# Nanobody replacements against a YdhG-like protein

The target is a YdhG-like domain-containing protein from Microbacteriaceae.

Target sequence: MPKFDNFTDFYASLAPEQLEHITSLVEWVSTNYPELEPVIAWNQPMFKSGTKYILGFMPTKKHTNLLTVTDTAVTELMPQLTHYKHGTRSIQLPFDWSIDPELFAQVISLRMKEEGLS

Starting nanobody, numbered sequentially along the chain: QVQLQESGGGLVQPGGSLRLSCAASGFNFIFYRFSWVRQAPGKGLEVVSDIDQIGNYTYYADSVRGRFTISRDNAKNTLYLQMNSLKPEDTAVYYCAKLDYYRGRYTLVYRGPGTQVTVSS

Modelled complex:
């Protein structure tokens, strides 16, 4: 099983649609939330504040999963997620999804609050 | 802050070669696509070449295809343009440019001060 510990090798492993989508997401979060530290953890892009993982992205064949790490963000946002397929700790982002800054703001805010960072 | 600094320009004879470099700082270089653009005297900006985050996708203008090669070294935060078989028509100020993905397309949002390339006998 290939393991990645850096963005170059992770990106090199992706199919073209996956690469295009996940690079746009990582770029957007890095640009708009520079206080979050991007790393490869669990073989995928994750964003940290201090020692706490706040969110991440998992590529699949058909979409990118926004990972919320714990159940809290999806539970709290359930009424606003009517347009999204989701699990208990993930929200599916289609490859043609137009970035919704409010979704990211709400997930990040809830995760920061949950970790005692806000 | 975003900083891009081009170097490697100069005076060269037709048929010669130059390698341009662009040192980047103030942002996570690996997360962005880059472009080389040029401005010849009395002309507008021309996109010369683009490169994705890892070099899997590149673009070349027809005027330079087969003669120029774009590359990047993510460990050194540096973008390159190898220019071979230079022609007087390649005379221009060359800029490296950081692209941002916005609403389904990549747009130029920042460029460095440029480096002069002059191809003349």
């Amino acid at each position: 099983m290939p393991k990645f510990d850096n963005f170059t090798d992770f990106y090199a492993s992706l199919a073209p649609e996956q690469l295009e989508h996940i690079t746009s997401l990582v770029e957007w979060v890095s640009t708009n939330y520079p206080e979050l530290e991007p790393v490869i953890a669990w073989n995928q892009p994750m964003f940290k504040s201090g020692t706490k993982y706040i969110l991440g992205f998992m590529p699949t064949k058909k979409h990118t999963n926004l990972l919320t790490v714990t159940d809290t963000a999806v539970t709290e946002l359930m009424p606003q997620l009517t347009h999204y397929k989701h699990g208990t700790r993930s929200i599916q982002l289609p490859f043609d999804w137009s970035i919704d800054p409010e979704l990211f703001a709400q997930v990040i805010s809830l995760r920061m609050k949950e970790e005692g960072l806000s | 802050q975003v900083q891009l600094q081009e170097s490697g320009g100069g005076l060269v004879q037709p048929g010669g070669s130059l390698r341009l470099s662009c040192a980047a700082s103030g942002f996570n270089f690996i997360f962005y696509r880059f472009s080389w653009v040029r401005q010849a005297p009395g002309k507008g900006l021309e996109v010369v070449s683009d490169i994705d985050q890892i070099g899997n996708y590149t673009y070349y203008a027809d005027s330079v295809r087969g003669r120029f090669t774009i590359s990047r070294d993510n460990a050194k935060n540096t973008l390159y343009l190898q220019m071979n078989s230079l022609k007087p028509e390649d005379t221009a100020v060359y800029y490296c440019a950081k692209l941002d993905y916005y609403r389904g397309r990549y747009t130029l949002v920042y460029r460095g001060p440029g480096t002069q390339v002059t191809v003349s006998s």

Every structure and outcome here is a computed prediction, with no experimental confirmation.

## Tyr101Asp

Which is predicted to bind more strongly, the Tyr101Asp mutant or the starting nanobody? The starting nanobody, which remains the incumbent, the best design so far. Its Tyr101, in CDR3, rests on target Ser24 and makes a backbone hydrogen bond to target Glu27. The mutant has no reliable bound pose. A backbone bond needs no particular side chain, so the likelier causes are lost packing or repulsion between aspartate and that glutamate.

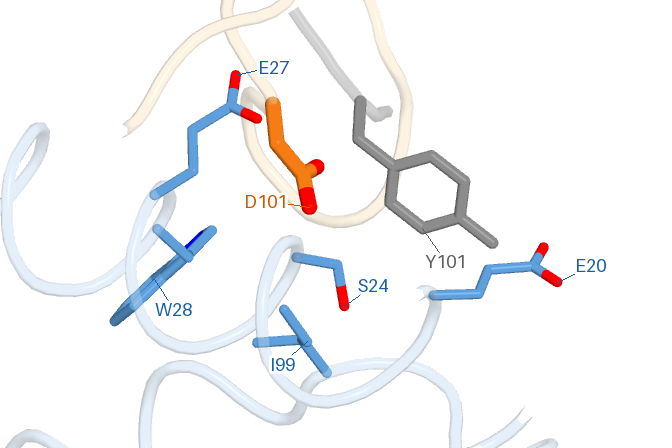
Tyr101Asp, with the old side chain gray, the new one orange, and target residues including Ser24, Glu27 and Trp28 blue. Here and below, any dashes link polar atoms that lie close in one sampled model; only those that persist from model to model count as bonds in the text.

## Phe31Arg

Would Phe31Arg be worth keeping? No, predicted binding declines sharply. Phe31, in CDR1, lies against target Phe7, Val26, Ser30 and Pro38, and with arginine no convincing complex emerges. This mostly nonpolar patch probably cannot repay the cost of stripping water from a charged group.

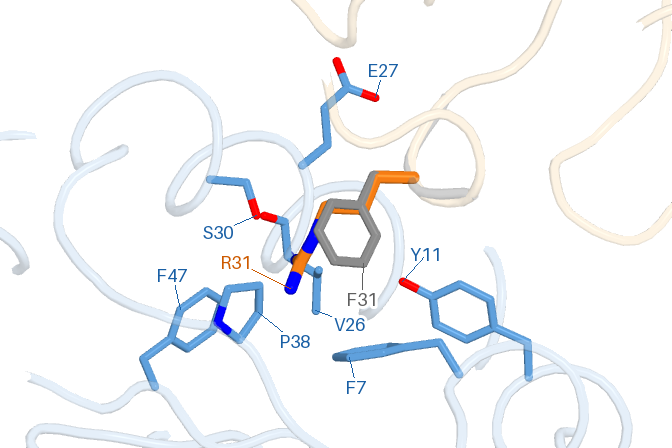
Phe31Arg laid onto the incumbent's pose, near target Phe7, Val26, Ser30 and Pro38.

## Phe31Leu/Gln53Met/Asn56Pro/Tyr106Phe

Is Phe31Leu/Gln53Met/Asn56Pro/Tyr106Phe expected to bind more tightly or more loosely than the incumbent? Far more loosely. Besides Phe31, it alters CDR2's Gln53, which sits against target Tyr11 and Thr23. Binder Asn56 only grazes target Leu19, as Tyr106 does target Thr23 and Glu27. The mutant cannot be placed reliably. Lost packing or a loop constrained by proline could be responsible, but no single replacement can be blamed.

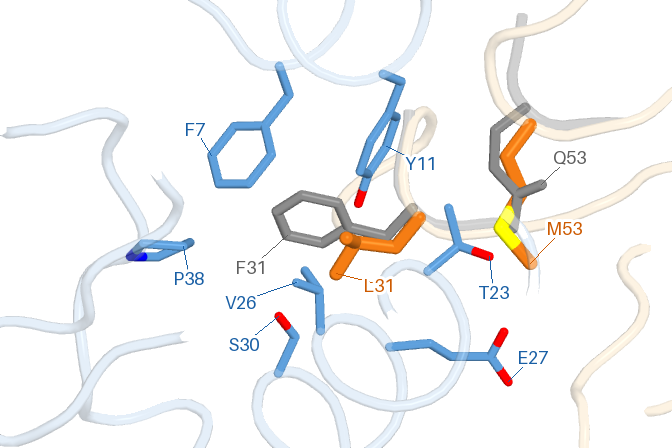
Phe31Leu and Gln53Met laid onto the incumbent's pose, near target Phe7, Tyr11, Thr23 and Val26.

## Ile30Val

How does Ile30Val rank against the incumbent? The mutant is predicted to bind more strongly and takes its place. Ile30, in CDR1, contacts target Phe7 and Tyr11. Valine keeps both and adds target Thr8, which also gains a hydrogen bond from binder Asn74. Being one carbon smaller but still branched and nonpolar, valine may let the loop settle closer to the target helix.

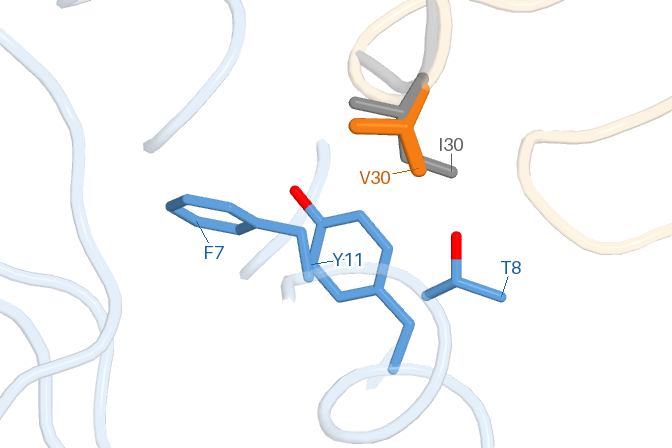
Ile30Val beside target Phe7, Thr8 and Tyr11.

## Ile54Phe

If Ile54Phe were adopted, would it help? No, modelled binding falls steeply. Ile54, in CDR2, nestles among target Tyr11, Ala12 and Leu19, whereas the mutant finds no dependable pose. Both side chains are hydrophobic, so the trouble is probably the size and shape of the rigid ring.

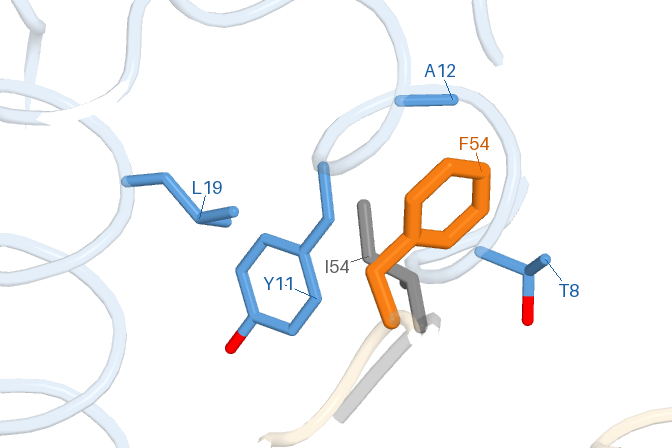
Ile54Phe beside target Tyr11, Ala12 and Leu19.

## Tyr32Ile

Does Tyr32Ile tighten or loosen predicted binding? It loosens it greatly. Tyr32, in CDR1, lies along target Glu27 and hydrogen-bonds to target Thr31. With isoleucine, the nanobody's placement becomes uncertain. The replacement removes both a flat ring and a hydroxyl, and this mutant alone cannot show which matters.

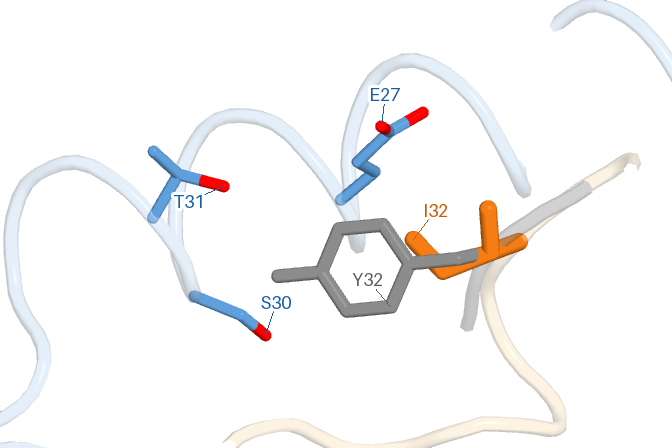
Tyr32Ile beside target Glu27, Ser30 and Thr31.

## Tyr32Asn/Ile54Leu/Asp100Phe/Tyr101Asn

Between Tyr32Asn/Ile54Leu/Asp100Phe/Tyr101Asn and the incumbent, which has the stronger computed binding? The incumbent, by a wide margin. Removing binder Asp100 should relieve repulsion from nearby target Glu27. Yet the mutant also loses the ring at 32, shifts the branching at 54 and replaces Tyr101, which has a backbone hydrogen bond to that glutamate. No trustworthy pose results, and the individual effects cannot be separated.

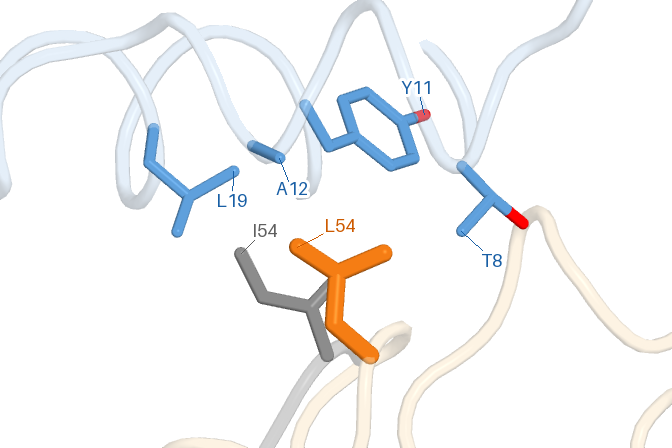
Ile54Leu beside target Tyr11, Ala12 and Leu19.

## Val109His

Is Val109His worth adopting? Not especially: predicted binding barely changes, and valine stays. Neither side chain at this CDR3 position touches the target consistently, which probably explains why added size and polarity matter so little.

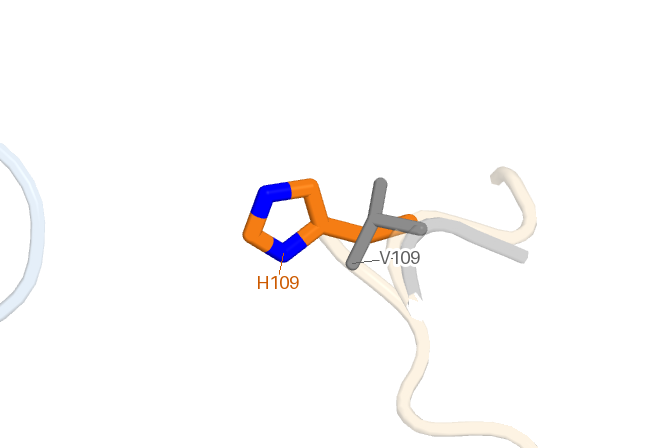
Val109His, with no target residue close enough to draw.

## Tyr32His

Should the Tyr32His mutant bind more tightly or more loosely? Neither: it is predicted to bind about as well, so the incumbent stands. Histidine still lies on target Glu27 but lacks the hydrogen bond to target Thr31. Set beside the isoleucine result, this suggests that the flat aromatic ring matters more than the hydroxyl.

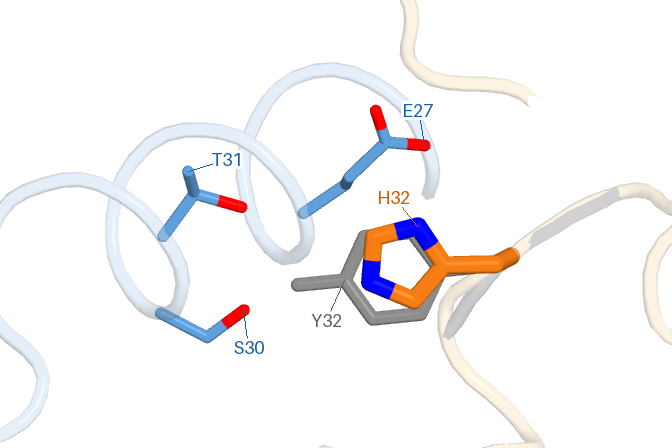
Tyr32His beside target Glu27, Ser30 and Thr31.

## Gln53Ile

Which ranks higher in predicted binding, Gln53Ile or the incumbent? The incumbent, by far. Gln53 fits against target Tyr11 and Thr23, while the mutant has no well-defined position on the target. Isoleucine branches next to the backbone and may lack the reach, flexibility or polar tip that this spot needs.

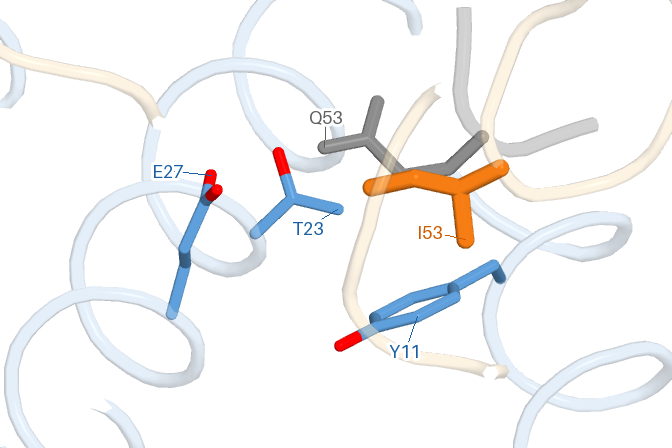
Gln53Ile beside target Tyr11, Thr23 and Glu27.

## Phe31Val

Would Phe31Val be worth keeping? Yes, predicted binding improves, and the mutant becomes the incumbent. Valine retains target Phe7, Val26 and Pro38 but gives up Ser30.

Its neighbours adjust. Binder Asn28 now meets target Pro38, Tyr32 reaches target Ser30, and Arg33 makes a backbone hydrogen bond to target Glu27. Meanwhile, binder Val30 leaves target Thr8 and Tyr11, and Tyr32 loses its bond to target Thr31. A compact nonpolar residue seems to let CDR1 reseat itself. Shrinking alone may not suffice, since leucine here belonged to a much poorer mutant, although with other replacements.

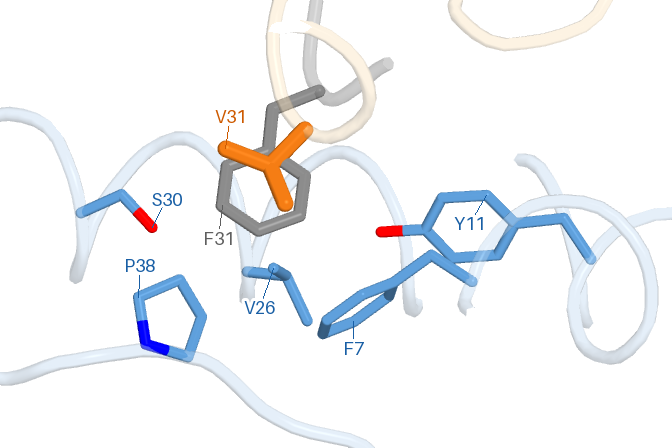
Phe31Val beside target Phe7, Val26, Ser30 and Pro38.

## Tyr32Arg

Is Tyr32Arg modelled to bind more tightly or more loosely than the incumbent? Much more loosely. Tyrosine's packing against target Glu27 and Ser30 gives way to hydrogen bonds with that serine, including its backbone, while binder Arg33 gains packing on the glutamate. The new bonds apparently do not make up for the ring.

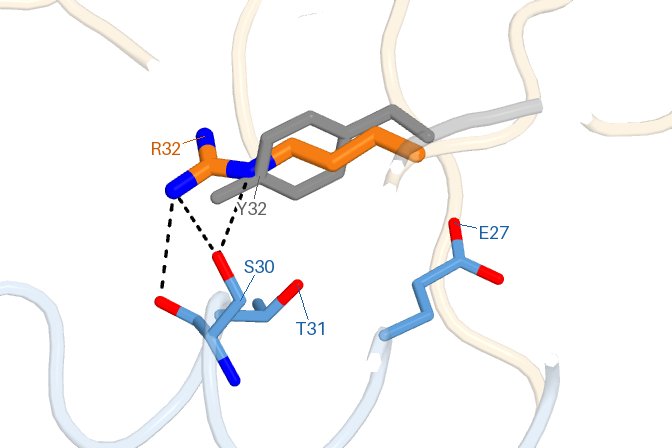
Tyr32Arg beside target Glu27, Ser30 and Thr31.

## Asn28Asp/Arg33Lys/Ile54Trp/Tyr57Gln

How does Asn28Asp/Arg33Lys/Ile54Trp/Tyr57Gln compare with the incumbent? The incumbent is predicted to bind far more strongly. Its Asn28 touches target Pro38 and bonds to that residue's backbone, and its Arg33 holds target Glu27 by a salt bridge and a backbone hydrogen bond. Ile54 contacts target Thr8, Tyr11, Ala12 and Leu19, while Tyr57 merely brushes target Pro16. The mutant yields no credible pose. Crowding by tryptophan would echo Ile54Phe, but that cause is not isolated.

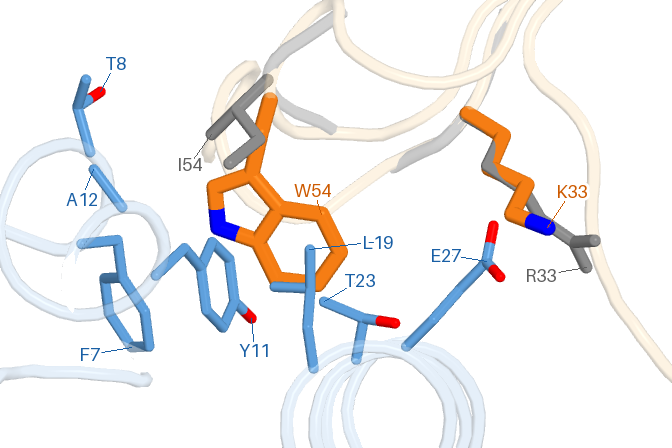
Ile54Trp and Arg33Lys laid onto the incumbent's pose, near target Tyr11, Ala12, Leu19 and Glu27.

## Asn28Thr/Tyr32Phe/Asp100Asn/Gly104Asn

If Asn28Thr/Tyr32Phe/Asp100Asn/Gly104Asn were adopted, would it help? Yes, computed binding improves, and all four replacements carry forward. Thr28 stays on target Pro38 without the backbone bond. Phe32 keeps target Glu27 and Ser30 and adds Thr31, consistent with a preference for a ring. Binder Arg33 and Lys98 both gain packing on target Glu27.

Positions 100 and 104 make no lasting contact before or after, though removing a negative charge might ease the approach to the glutamate. The credit belongs to the set as a whole.

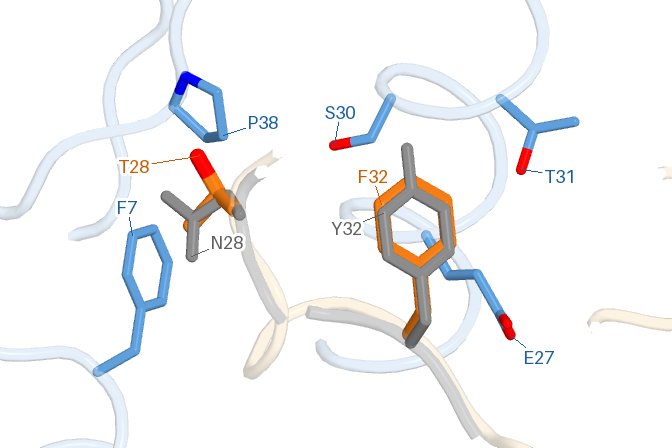
Tyr32Phe and Asn28Thr beside target Glu27, Ser30, Thr31 and Pro38.

## Tyr101Phe

Does Tyr101Phe tighten or loosen predicted binding? Neither, and the incumbent is retained. Binder Tyr101 touched the target in the starting design but no longer does so steadily, and nor does phenylalanine. The hydroxyl therefore seems dispensable.

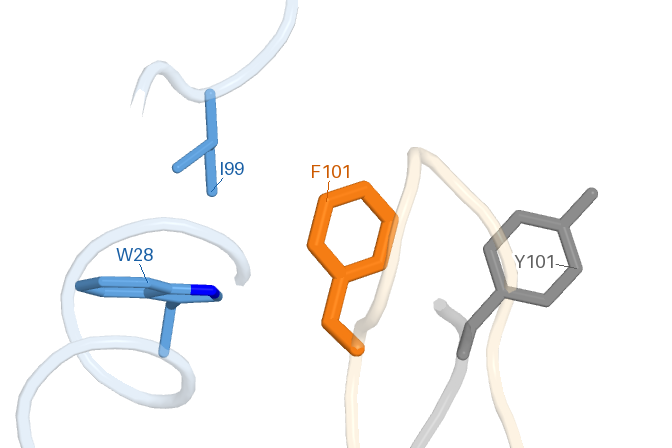
Tyr101Phe with target Trp28 and Ile99.

## Asp52Asn

Which is expected to bind more strongly, Asp52Asn or the incumbent? The mutant, which becomes the new incumbent. Asp52, in CDR2, has no persistent target contact, and asparagine only skims target Leu19, too little to explain the gain. Removing a charge while keeping nearly the same shape may help beside a nonpolar patch, or against a site that includes target Glu27.

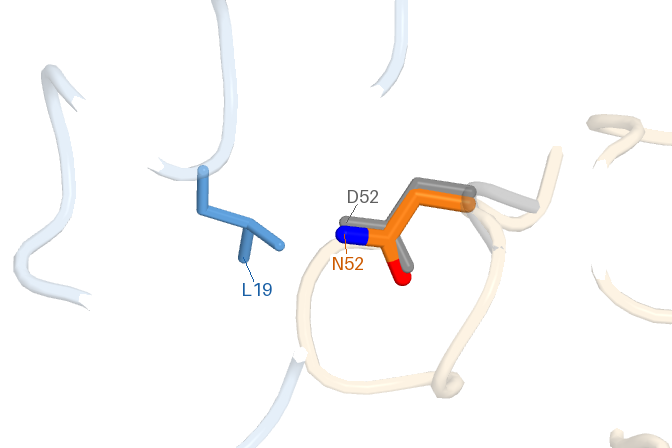
Asp52Asn beside target Leu19.

## Phe34Met/Asn56Thr/Tyr101Phe/Leu108Ile

Is Phe34Met/Asn56Thr/Tyr101Phe/Leu108Ile worth adopting? Yes, modelled binding improves, and the whole set is kept. Thr56 grazes target Leu19 just as asparagine did, and the other three positions make no regular contact in either form. The contacts do not explain this gain. Tyr101Phe alone was neutral earlier, which hints at the other replacements or their combination.

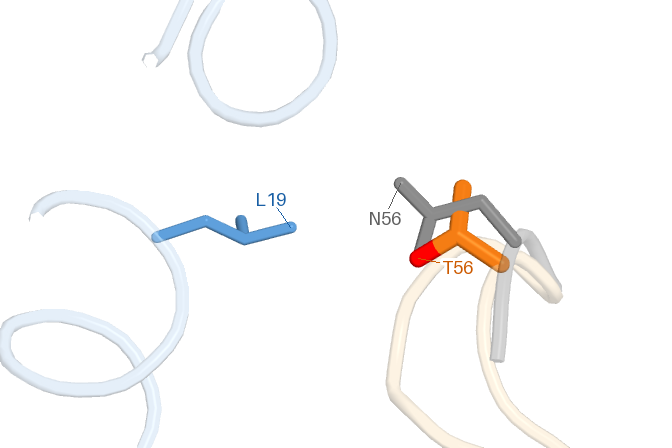
Asn56Thr beside target Leu19.

## Val30Tyr

Is the Val30Tyr mutant predicted to bind more tightly or more loosely? Far more loosely, so valine stays. Both side chains lean on target Phe7, so no lost partner accounts for the drop. Since valine also outdid the larger isoleucine, extra bulk here may keep CDR1 from seating well.

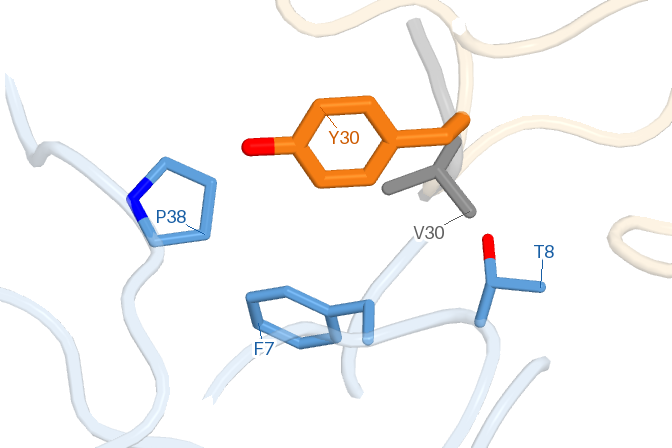
Val30Tyr beside target Phe7, Thr8 and Pro38.

## What this target wants

The best design overall carries Asn28Thr/Ile30Val/Phe31Val/Tyr32Phe/Phe34Met/Asp52Asn/Asn56Thr/Asp100Asn/Tyr101Phe/Gly104Asn/Leu108Ile. It has a confidently modelled interface and is predicted to bind far better than the start.

Its sequence: QVQLQESGGGLVQPGGSLRLSCAASGFTFVVFRMSWVRQAPGKGLEVVSDINQIGTYTYYADSVRGRFTISRDNAKNTLYLQMNSLKPEDTAVYYCAKLNFYRNRYTIVYRGPGTQVTVSS

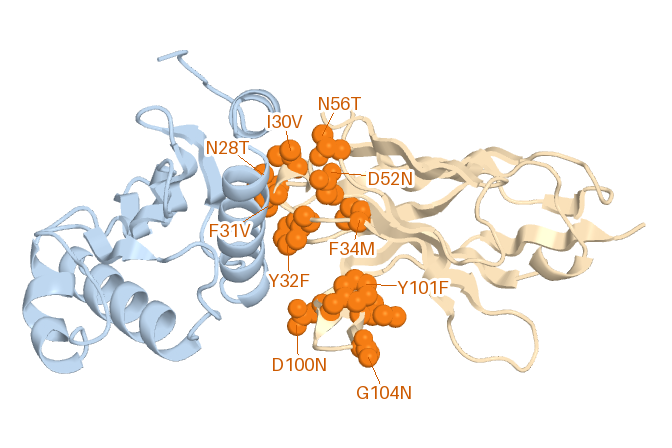
The whole final complex, with the target pale blue, the binder pale orange and side chains that differ from the start as orange spheres.

The predictions favor an interface led by CDR1. Small nonpolar side chains suit binder positions 30 and 31, where both valines meet target Phe7 and Val31 also meets target Val26 and Pro38. Binder Thr28 rests on that same proline. Position 32 does best with an aromatic ring over target Glu27, and it needs no hydroxyl. That glutamate also forms salt bridges with binder Arg33 and Lys98, which argues for keeping both positive charges. Binder Val109 ends up against target Thr31, though its contribution there is untested.

In CDR2, the predictions favor a flexible glutamine at 53 against target Tyr11 and Thr23, an aliphatic isoleucine at 54 against target Tyr11 and Leu19, and neutral asparagine over aspartate at 52. They disfavor bulky rings at binder positions 30 and 54, arginine at 31 or 32, isoleucine at 32 or 53, and added negative charge near target Glu27.